The surface covered by the binder lies at the N-terminal end of the target, a SnoaL-like domain-containing protein from Pseudomonadota. It takes in the opening stretch of the chain, the helix that follows, and a turn between two strands near the C-terminus. The binder is a nanobody of 119 residues. All structures and outcomes described here are model predictions, and experiments might show different effects on binding.

Target sequence: MLSRAFAEEFANDWLSAWNDRDIDRILSHYADDVVFHSPRIALVMENDATTVRGKKALQAYWTEALSRARSLFFAIDNVLVGSDAVTILYTNHREEKVAETFIFNEDGEVSLSIAAYGPA

Starting nanobody sequence: EVQLLESGGGEVQPGGSLRLSCAASGFRIRFYLMSWYRQAPGKQREWVSHIYPFGSTEYAESVKGRFTISRDNAKNTLYLQMSSLRAEDTAVYYCARHDEDDPNDADVWGQGTLVTVKP

Backbone model:
């Protein structure tokens, strides 16, 4: 079980790392065997994929995503705390509402993450 | 059952050093804000230090440069290294767990360990 203090500190560091475009700092939160789900993977990779598996593949995906989103900026809306999960509600640079859920292992690393987008 | 158990207190001369330990059970300290407090006889309990889940630390002005909070997540144990001890540091020392970032909002307390600095 994790605390609100953990969830808030994670969300702030994660969001700051994205806004700084600091891929190494972003990835420092993730387990080597992470699984990431997003409807935007297919758009960025120009394929039919909905998941990225493993930290190396995630680094490659996010490198490509950042190269395409030169004005990227995430503004936090709220942090929701689950038993072993955090959901960050944020607004991106395209004014889309995003809910991103992170499942943590016992070492405090993200092992599963799911991004979900609201209507435009 | 969530518990905190302090140890390492004792008598020490002024200028001396002690290391306090706080063994946690029933939860993982990795996921919580953890703190040390102290209470001298006849005084209010006062905050000493805390360590955030991602490792940043804060200290009361009266102990800065003399006390170091740390933890070992694998052993599930919080520490307070005290050095350059003074008579005013004599107190019962408590470790505490917080669910929020507010240092006045501890939800679990240990029973305390006595530190006596001889005059």
């Amino acid at each position: 079980m994790l605390s609100r203090a953990f969830a808030e500190e994670f969300a702030n560091d994660w969001l700051s790392a994205w806004n700084d475009r600091d891929i190494d700092r972003i990835l420092s939160h993730y387990a080597d065997d992470v699984v990431f789900h997003s409807p935007r993977i297919a758009l960025v990779m120009e394929n039919d994929a909905t998941t990225v598996r493993g930290k190396k593949a995630l680094q490659a995906y996010w490198t490509e995503a950042l190269s395409r989103a030169r004005s990227l900026f995430f503004a936090i809306d709220n942090v929701l705390v689950g038993s072993d999960a955090v959901t960050i509600l944020y607004t991106n640079h395209r004014e889309e509402k995003v809910a991103e859920t992170f499942i943590f292992n016992e070492d405090g690393e993200v092992s599963l993450s799911i991004a979900a987008y609201g209507p435009a | 059952e969530v518990q905190l158990l302090e140890s390492g207190g004792g008598e020490v001369q002024p200028g001396g050093s002690l290391r306090l330990s706080c063994a946690a059970s029933g939860f993982r300290i990795r996921f919580y804000l953890m703190s040390w407090y102290r209470q001298a006889p006849g005084k209010q309990r006062e905050w000493v230090s805390h360590i955030y889940p991602f490792g940043s630390t804060e200290y009361a002005e009266s102990v800065k440069g003399r006390f170091t909070i740390s933890r070992d997540n694998a052993k599930n144990t919080l520490y307070l290294q005290m050095s350059s001890l003074r008579a005013e540091d004599t107190a019962v020392y408590y470790c505490a767990r917080h669910d929020e970032d507010d240092p006045n909002d501890a939800d679990v307390w240990g029973q305390g360990t006595l530190v006596t600095v001889k005059p």

Residues are numbered sequentially along each chain, without an antibody numbering scheme. Each step makes substitutions in the nanobody and is compared with the baseline, the best design up to that point. The first baseline is the starting design, which cannot be placed on the target with confidence.

Following Y32D in CDR1 and P53K in CDR2, predicted binding to the target is reduced. The pair introduces charges in place of an aromatic ring and a rigid proline. Neither design has a reliable pose, so contacts cannot explain the decline, and the starting design remains the baseline.

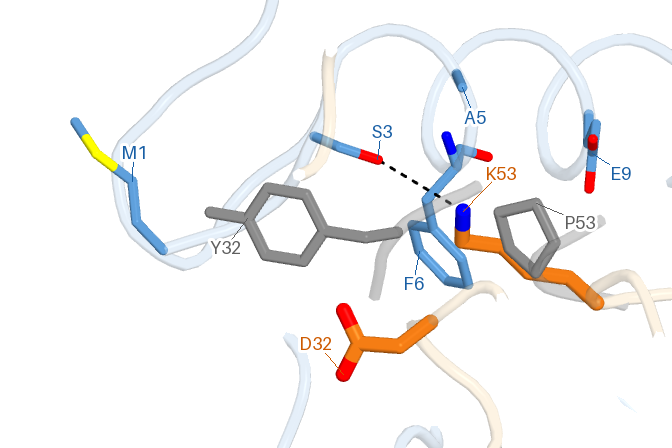
Y32D and P53K, with old side chains in gray, new ones in orange, and target residues M1, S3, A5, F6 and E9 in blue. Dashes in these pictures mark polar contacts in a single prediction; a bond that most other predictions lack is treated as absent in the text.

The variant carrying P53F and D101W looks, in the model, like a worse binder than the baseline. It adds large aromatic side chains to CDR2 and CDR3 and removes an acidic one. The extra hydrophobic surface yields no well-defined binding mode, and both substitutions are dropped.

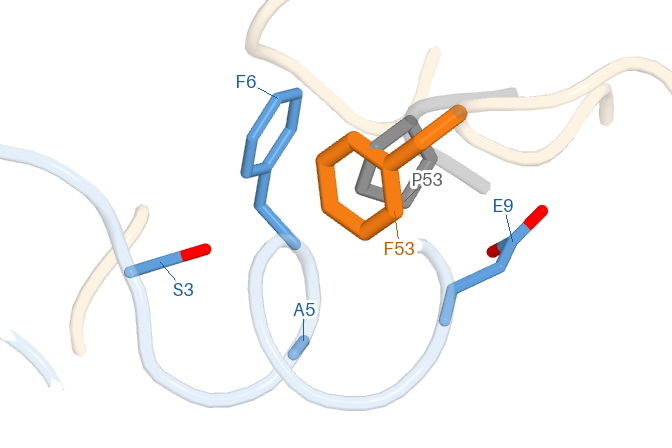
P53F beside target residues S3, A5, F6 and E9.

The next change is Y32F with D99W, and the binder's predicted hold on the target is looser. CDR1 loses a hydroxyl group while CDR3 exchanges a short carboxylate for a bulky indole. The placement stays uncertain, and the two effects cannot be separated.

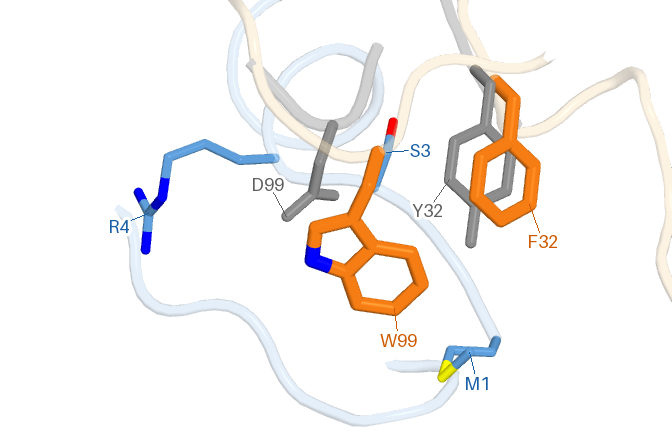
Y32F and D99W with target residues M1, S3 and R4.

The expected effect on affinity of F31W with Y52N is detrimental. One substitution enlarges an aromatic side chain in CDR1, and the other replaces a CDR2 ring with a small amide. There are again no trustworthy contacts to interpret, and the baseline stands.

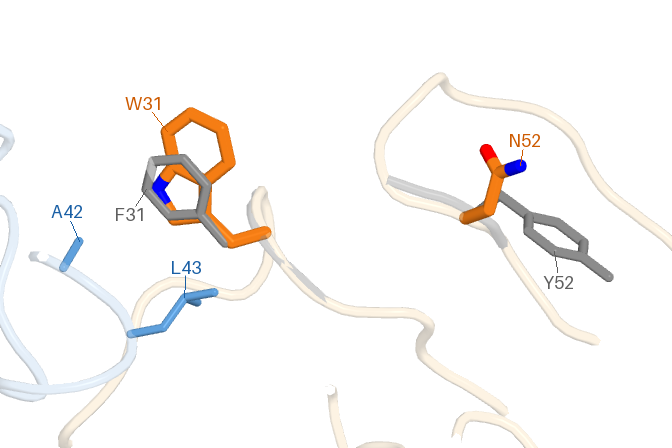
F31W and Y52N near target residues A42 and L43, with the old binder superposed on the new pose.

Should E100T be adopted, the target is predicted to be held far more tightly. The nanobody now takes up a well-defined pose, although T100, in CDR3, only grazes target A5. So slight a contact is unlikely to account for the gain. The glutamate belonged to a run of acidic residues, and the nearby target helix carries E8 and E9, so relief of charge repulsion is a plausible cause. E100T is carried forward.

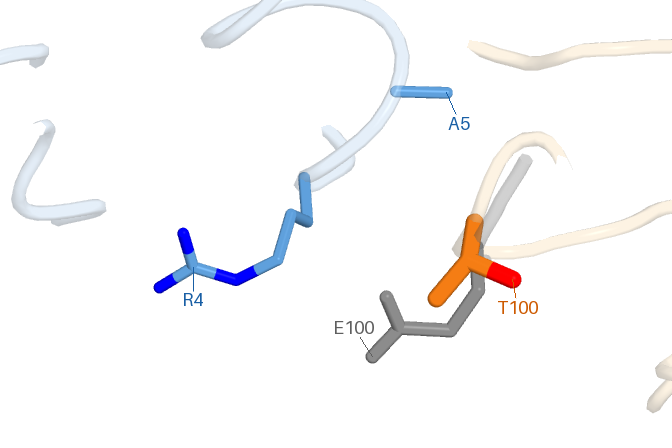
E100T next to target residues R4 and A5.

Following Y32L, computed binding is greatly reduced. Leucine rests against target S3 as the tyrosine did, but the surrounding contacts shift. Binder R30 gives up its packing and hydrogen bond with target D107 and lies against F6 instead. In CDR3, the backbone hydrogen bond to target R4 passes from D99 to T100, which also meets target S3. A flat ring at position 32 may therefore help set the alignment of both loops in a way that a branched side chain cannot. Y32 is retained.

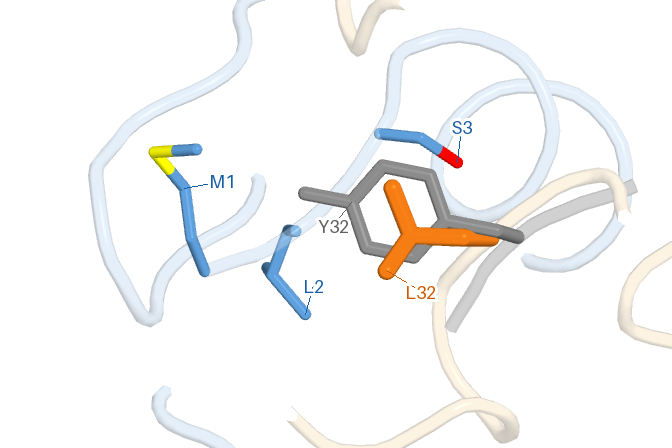
Y32L with target residues M1, L2 and S3.

The F31Y variant is predicted to be a far worse binder than the baseline. Binder F31 sits among target L2, F6 and G108, while its backbone hydrogen-bonds with target S3. With tyrosine there, the complex is no longer reliably placed. Since the only addition is a hydroxyl at the tip of the ring, this largely nonpolar recess probably lacks either the room or a polar partner for it.

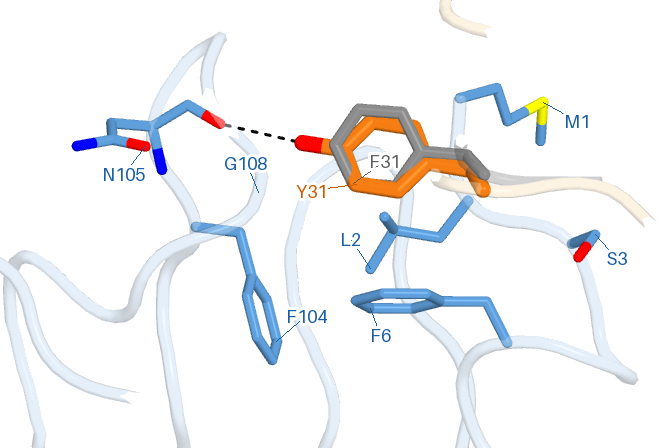
F31Y among target residues including L2, S3, F6, F104 and G108.

When the change is P53F alone, the binder's modelled hold on the target is much looser. The baseline proline lies against A5 and F6 of the target helix, whereas the phenylalanine variant has no dependable pose. Proline offers a compact nonpolar surface and restricts the backbone, so a larger residue may crowd the helix or alter the shape of CDR2. The proline stays.

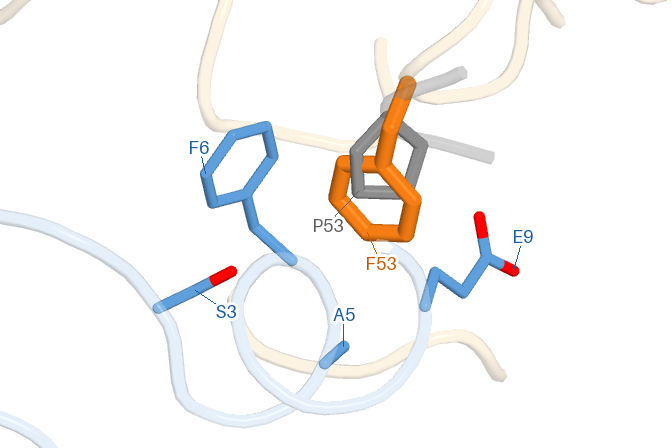
P53F facing target residues S3, A5, F6 and E9.

The predicted effect of L33P on affinity is beneficial. Leucine at this CDR1 position makes no consistent contact with the target, but proline packs against target A5. Binder Y32 also extends its contacts to target M1 and L2, and binder P53 reaches target E9, although binder R30 loses its interactions with target D107. The proline may hold CDR1 in a shape that fits the target's N-terminus more closely. L33P joins E100T in the baseline.

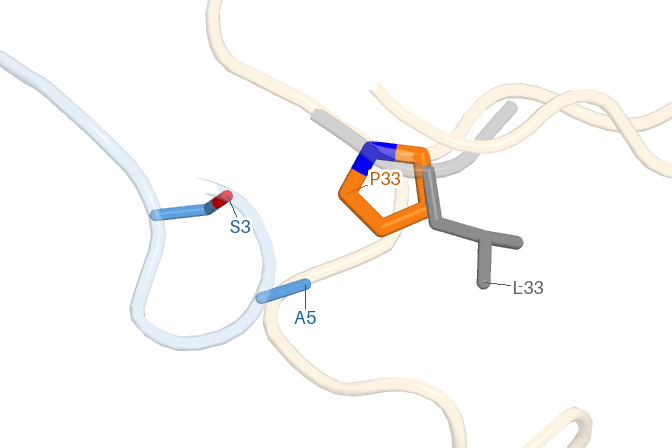
L33P alongside target residues S3 and A5.

Should Y32F be adopted, the target is expected to be held about equally tightly. Phenylalanine covers target M1, L2 and S3 just as tyrosine does. Taken with the leucine result, this suggests that the aromatic ring matters at position 32 and that the hydroxyl contributes little. The baseline keeps its tyrosine.

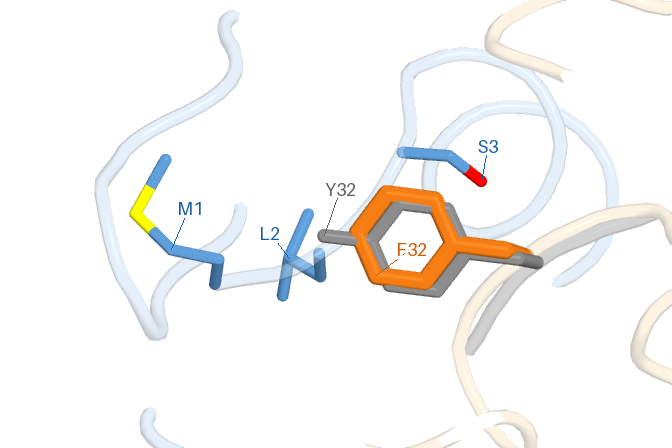
Y32F against target residues M1, L2 and S3.

Following F31V, modelled binding is reduced. Valine preserves the backbone hydrogen bonds with target S3 and still touches L2 and F6, but it does not reach target F104 or G108. Binder R28 gains a salt bridge with target D84 and hydrogen bonds to the backbone of target M1 and N105. These polar contacts apparently do not compensate for an incompletely filled recess, and F31 is kept.

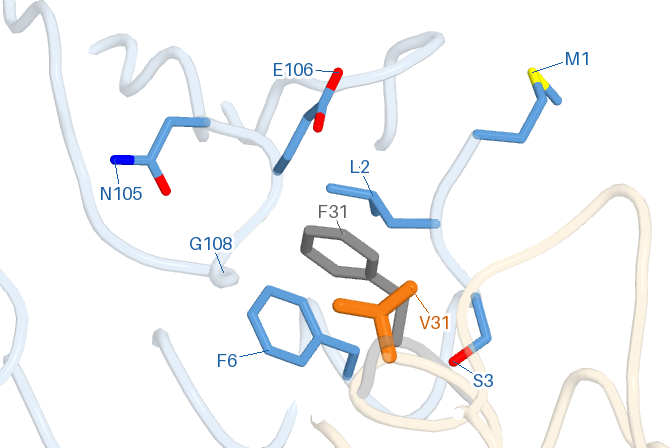
F31V with target residues including L2, S3, F6 and G108.

The variant combining D99Q and D101M looks like a better binder than the baseline in the predictions. Q99 keeps the backbone-to-backbone hydrogen bonds with target R4 and A5, while losing the aspartate's packing on target S3 and its side-chain bond to the R4 backbone. Where D101 only brushed target A5, M101 packs against both A5 and E9, and binder P53 loses its own contact with E9. The pair removes two negative charges near an acidic helix and adds a flexible nonpolar side chain. Either feature could help, and neither substitution can be credited alone. Both enter the baseline.

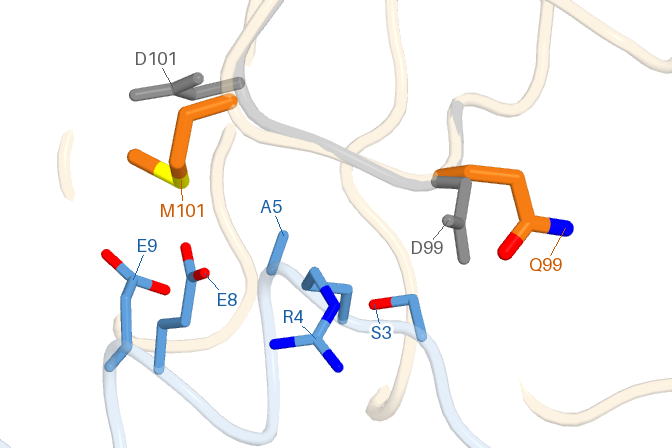
D99Q and D101M along target residues S3, R4, A5, E8 and E9.

With the change to R30W and F31I, the binder's predicted hold becomes far looser. Tryptophan packs on target F6, E106, D107 and G108, a patch that the arginine only skimmed. Isoleucine, however, retains only target L2 from the phenylalanine's packing partners, losing F6, F104, E106 and G108, along with the backbone-to-backbone bond to target S3. Binder Y32 also leaves target L2. The losses at position 31 seem the likelier cause, though the tryptophan may share responsibility. Neither is kept.

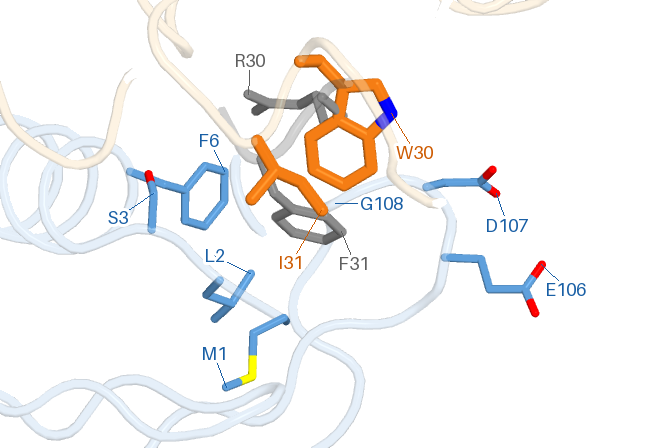
R30W and F31I among target residues including L2, F6, E106, D107 and G108.

The computed effect on affinity of T100K with M101Y is detrimental. Lysine, like threonine, makes only marginal contact with target A5. Tyrosine keeps the methionine's contact with target E9 but loses A5, and binder P53 again meets E9. A rigid ring may follow the helix surface less well than methionine, although the lysine's part is unresolved. Adding positive charge near the acidic helix is not enough to make this pair favorable.

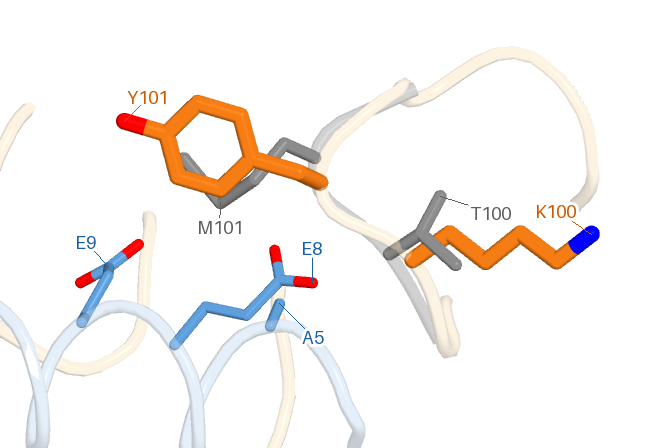
T100K and M101Y beside target residues A5, E8 and E9.

Should F54T be adopted, the model expects the target to be held more weakly. F54, in CDR2, spans target F6, E9, F10 and H29, a largely aromatic patch well suited to a phenyl ring. Threonine keeps only the packing and backbone hydrogen bond with target E9. Binder R30 recovers its contacts with target D107, but binder F31 and P53 lose target E106 and A5, respectively. Leaving the aromatic patch uncovered probably explains the decline, and F54 remains.

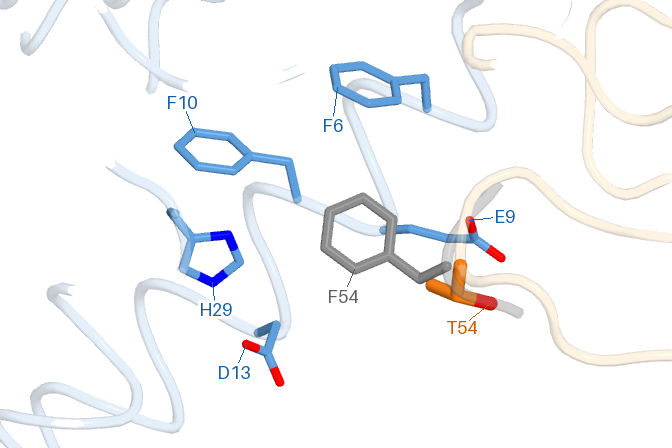
F54T facing target residues F6, E9, F10, D13 and H29.

Following Y32L with T100I, predicted binding is sharply reduced. In the baseline, Y32 lies on target L2 and S3, and T100 scarcely meets target A5; the variant cannot be positioned with confidence. Y32L was already very unfavorable alone, so loss of the ring may suffice to explain this step, which says little about isoleucine at position 100.

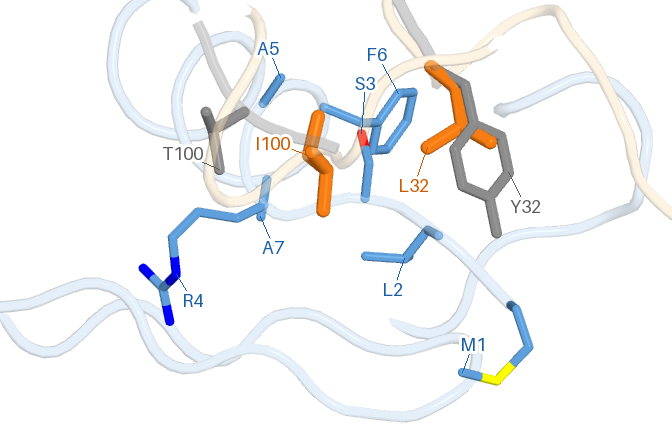
Y32L and T100I, superposed on the earlier design's pose, with target residues M1 through A7.

The F31V variant, now made with Q99 and M101 present, again looks like a worse binder than the baseline in the model. Valine keeps target L2 and F6 and the hydrogen bonds with S3, but loses F104, E106 and G108. Binder R28 gains a hydrogen bond to the backbone of target E106, and binder F54 reaches target D13. The same outcome in both backgrounds supports the inference that position 31 must extend to the target's strands and turn.

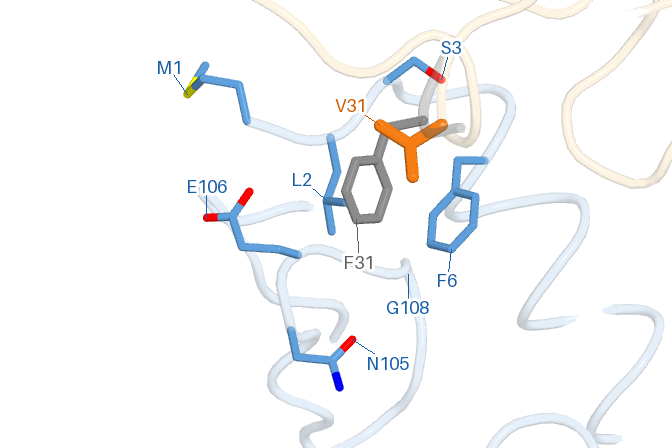
F31V near target residues including L2, F6, N105, E106 and G108.

When the change is F54E, the binder's computed hold on the target is much looser. Glutamate retains the packing and backbone hydrogen bond with target E9 but loses F6, F10 and H29. As with threonine, binder F31 and P53 lose target E106 and A5, though here P53 gains E9. The new carboxylate also sits close to that of target E9. Repulsion on top of the lost aromatic packing would explain why this substitution costs more than F54T.

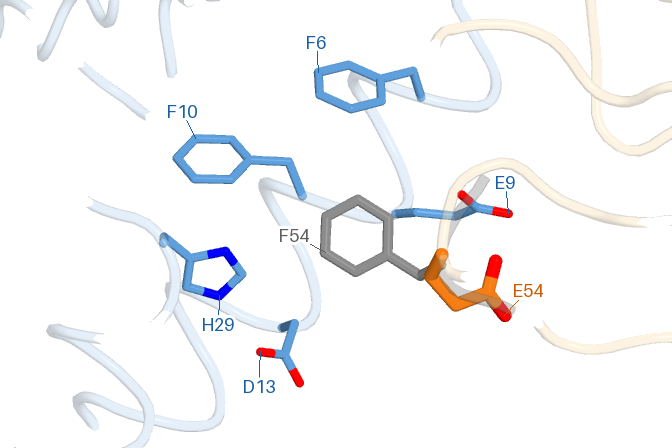
F54E with target residues F6, E9, F10, D13 and H29.

For Y32F in the current baseline, essentially no effect on affinity is expected. Phenylalanine keeps the tyrosine's contacts with target L2 and S3 and adds M1, without evident benefit. The hydroxyl once more appears dispensable, and the baseline is unchanged.

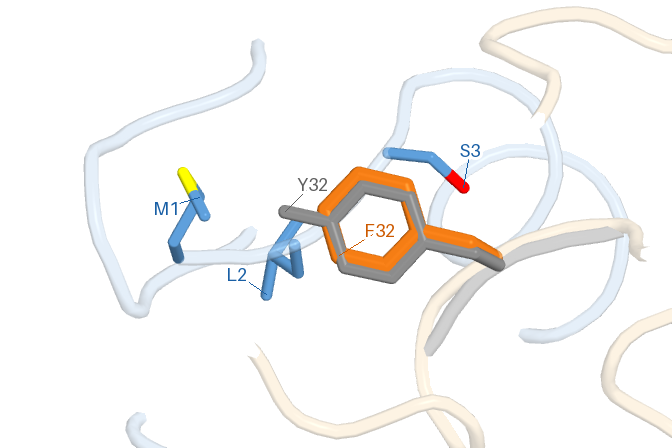
Y32F beside target residues M1, L2 and S3.

The best design overall carries L33P, D99Q, E100T and D101M. It is predicted to bind far better than the starting design, and its interface is modelled with confidence.

Final nanobody sequence: EVQLLESGGGEVQPGGSLRLSCAASGFRIRFYPMSWYRQAPGKQREWVSHIYPFGSTEYAESVKGRFTISRDNAKNTLYLQMSSLRAEDTAVYYCARHQTMDPNDADVWGQGTLVTVKP

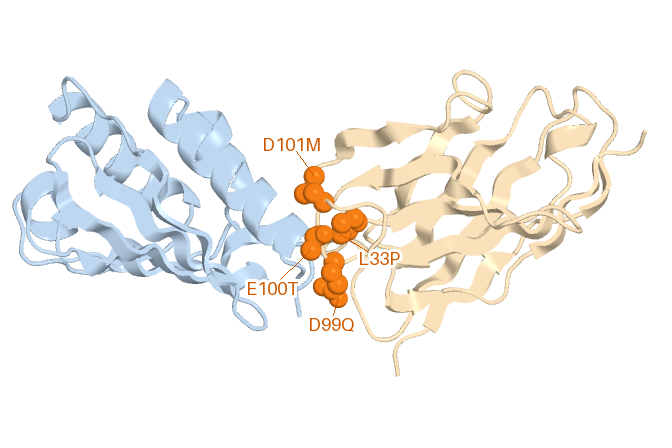
The whole final complex, with the target in pale blue, the binder in pale orange, and side chains that differ from the start as orange spheres.

The predictions favor a binder that covers this target's N-terminal segment and first helix with closely fitted nonpolar side chains, supported by backbone hydrogen bonds. Two binder phenylalanines carry much of the interface. F31 bridges from target L2 and F6 to F104, E106 and G108 while its backbone pairs with target S3, and F54 covers target F6, E9, F10 and H29. Binder position 32 needs an aromatic ring over target L2 and S3, with tyrosine and phenylalanine serving about equally. Proline is favored at binder positions 33 and 53, both against target A5.

In CDR3, the predictions favor fewer acidic residues. The preferred combination has a small neutral threonine at position 100, a glutamine at 99 whose backbone pairs with target R4 and A5, and a methionine at 101 lying along target A5 and E9. The substitutions to avoid are those that shorten F31 or add a hydroxyl to it, remove the ring at 32 or 54, enlarge 53, or place glutamate at 54 or 100. New contacts at the rim, such as those made by binder R28 and R30, are not predicted to make up for lost packing at the center.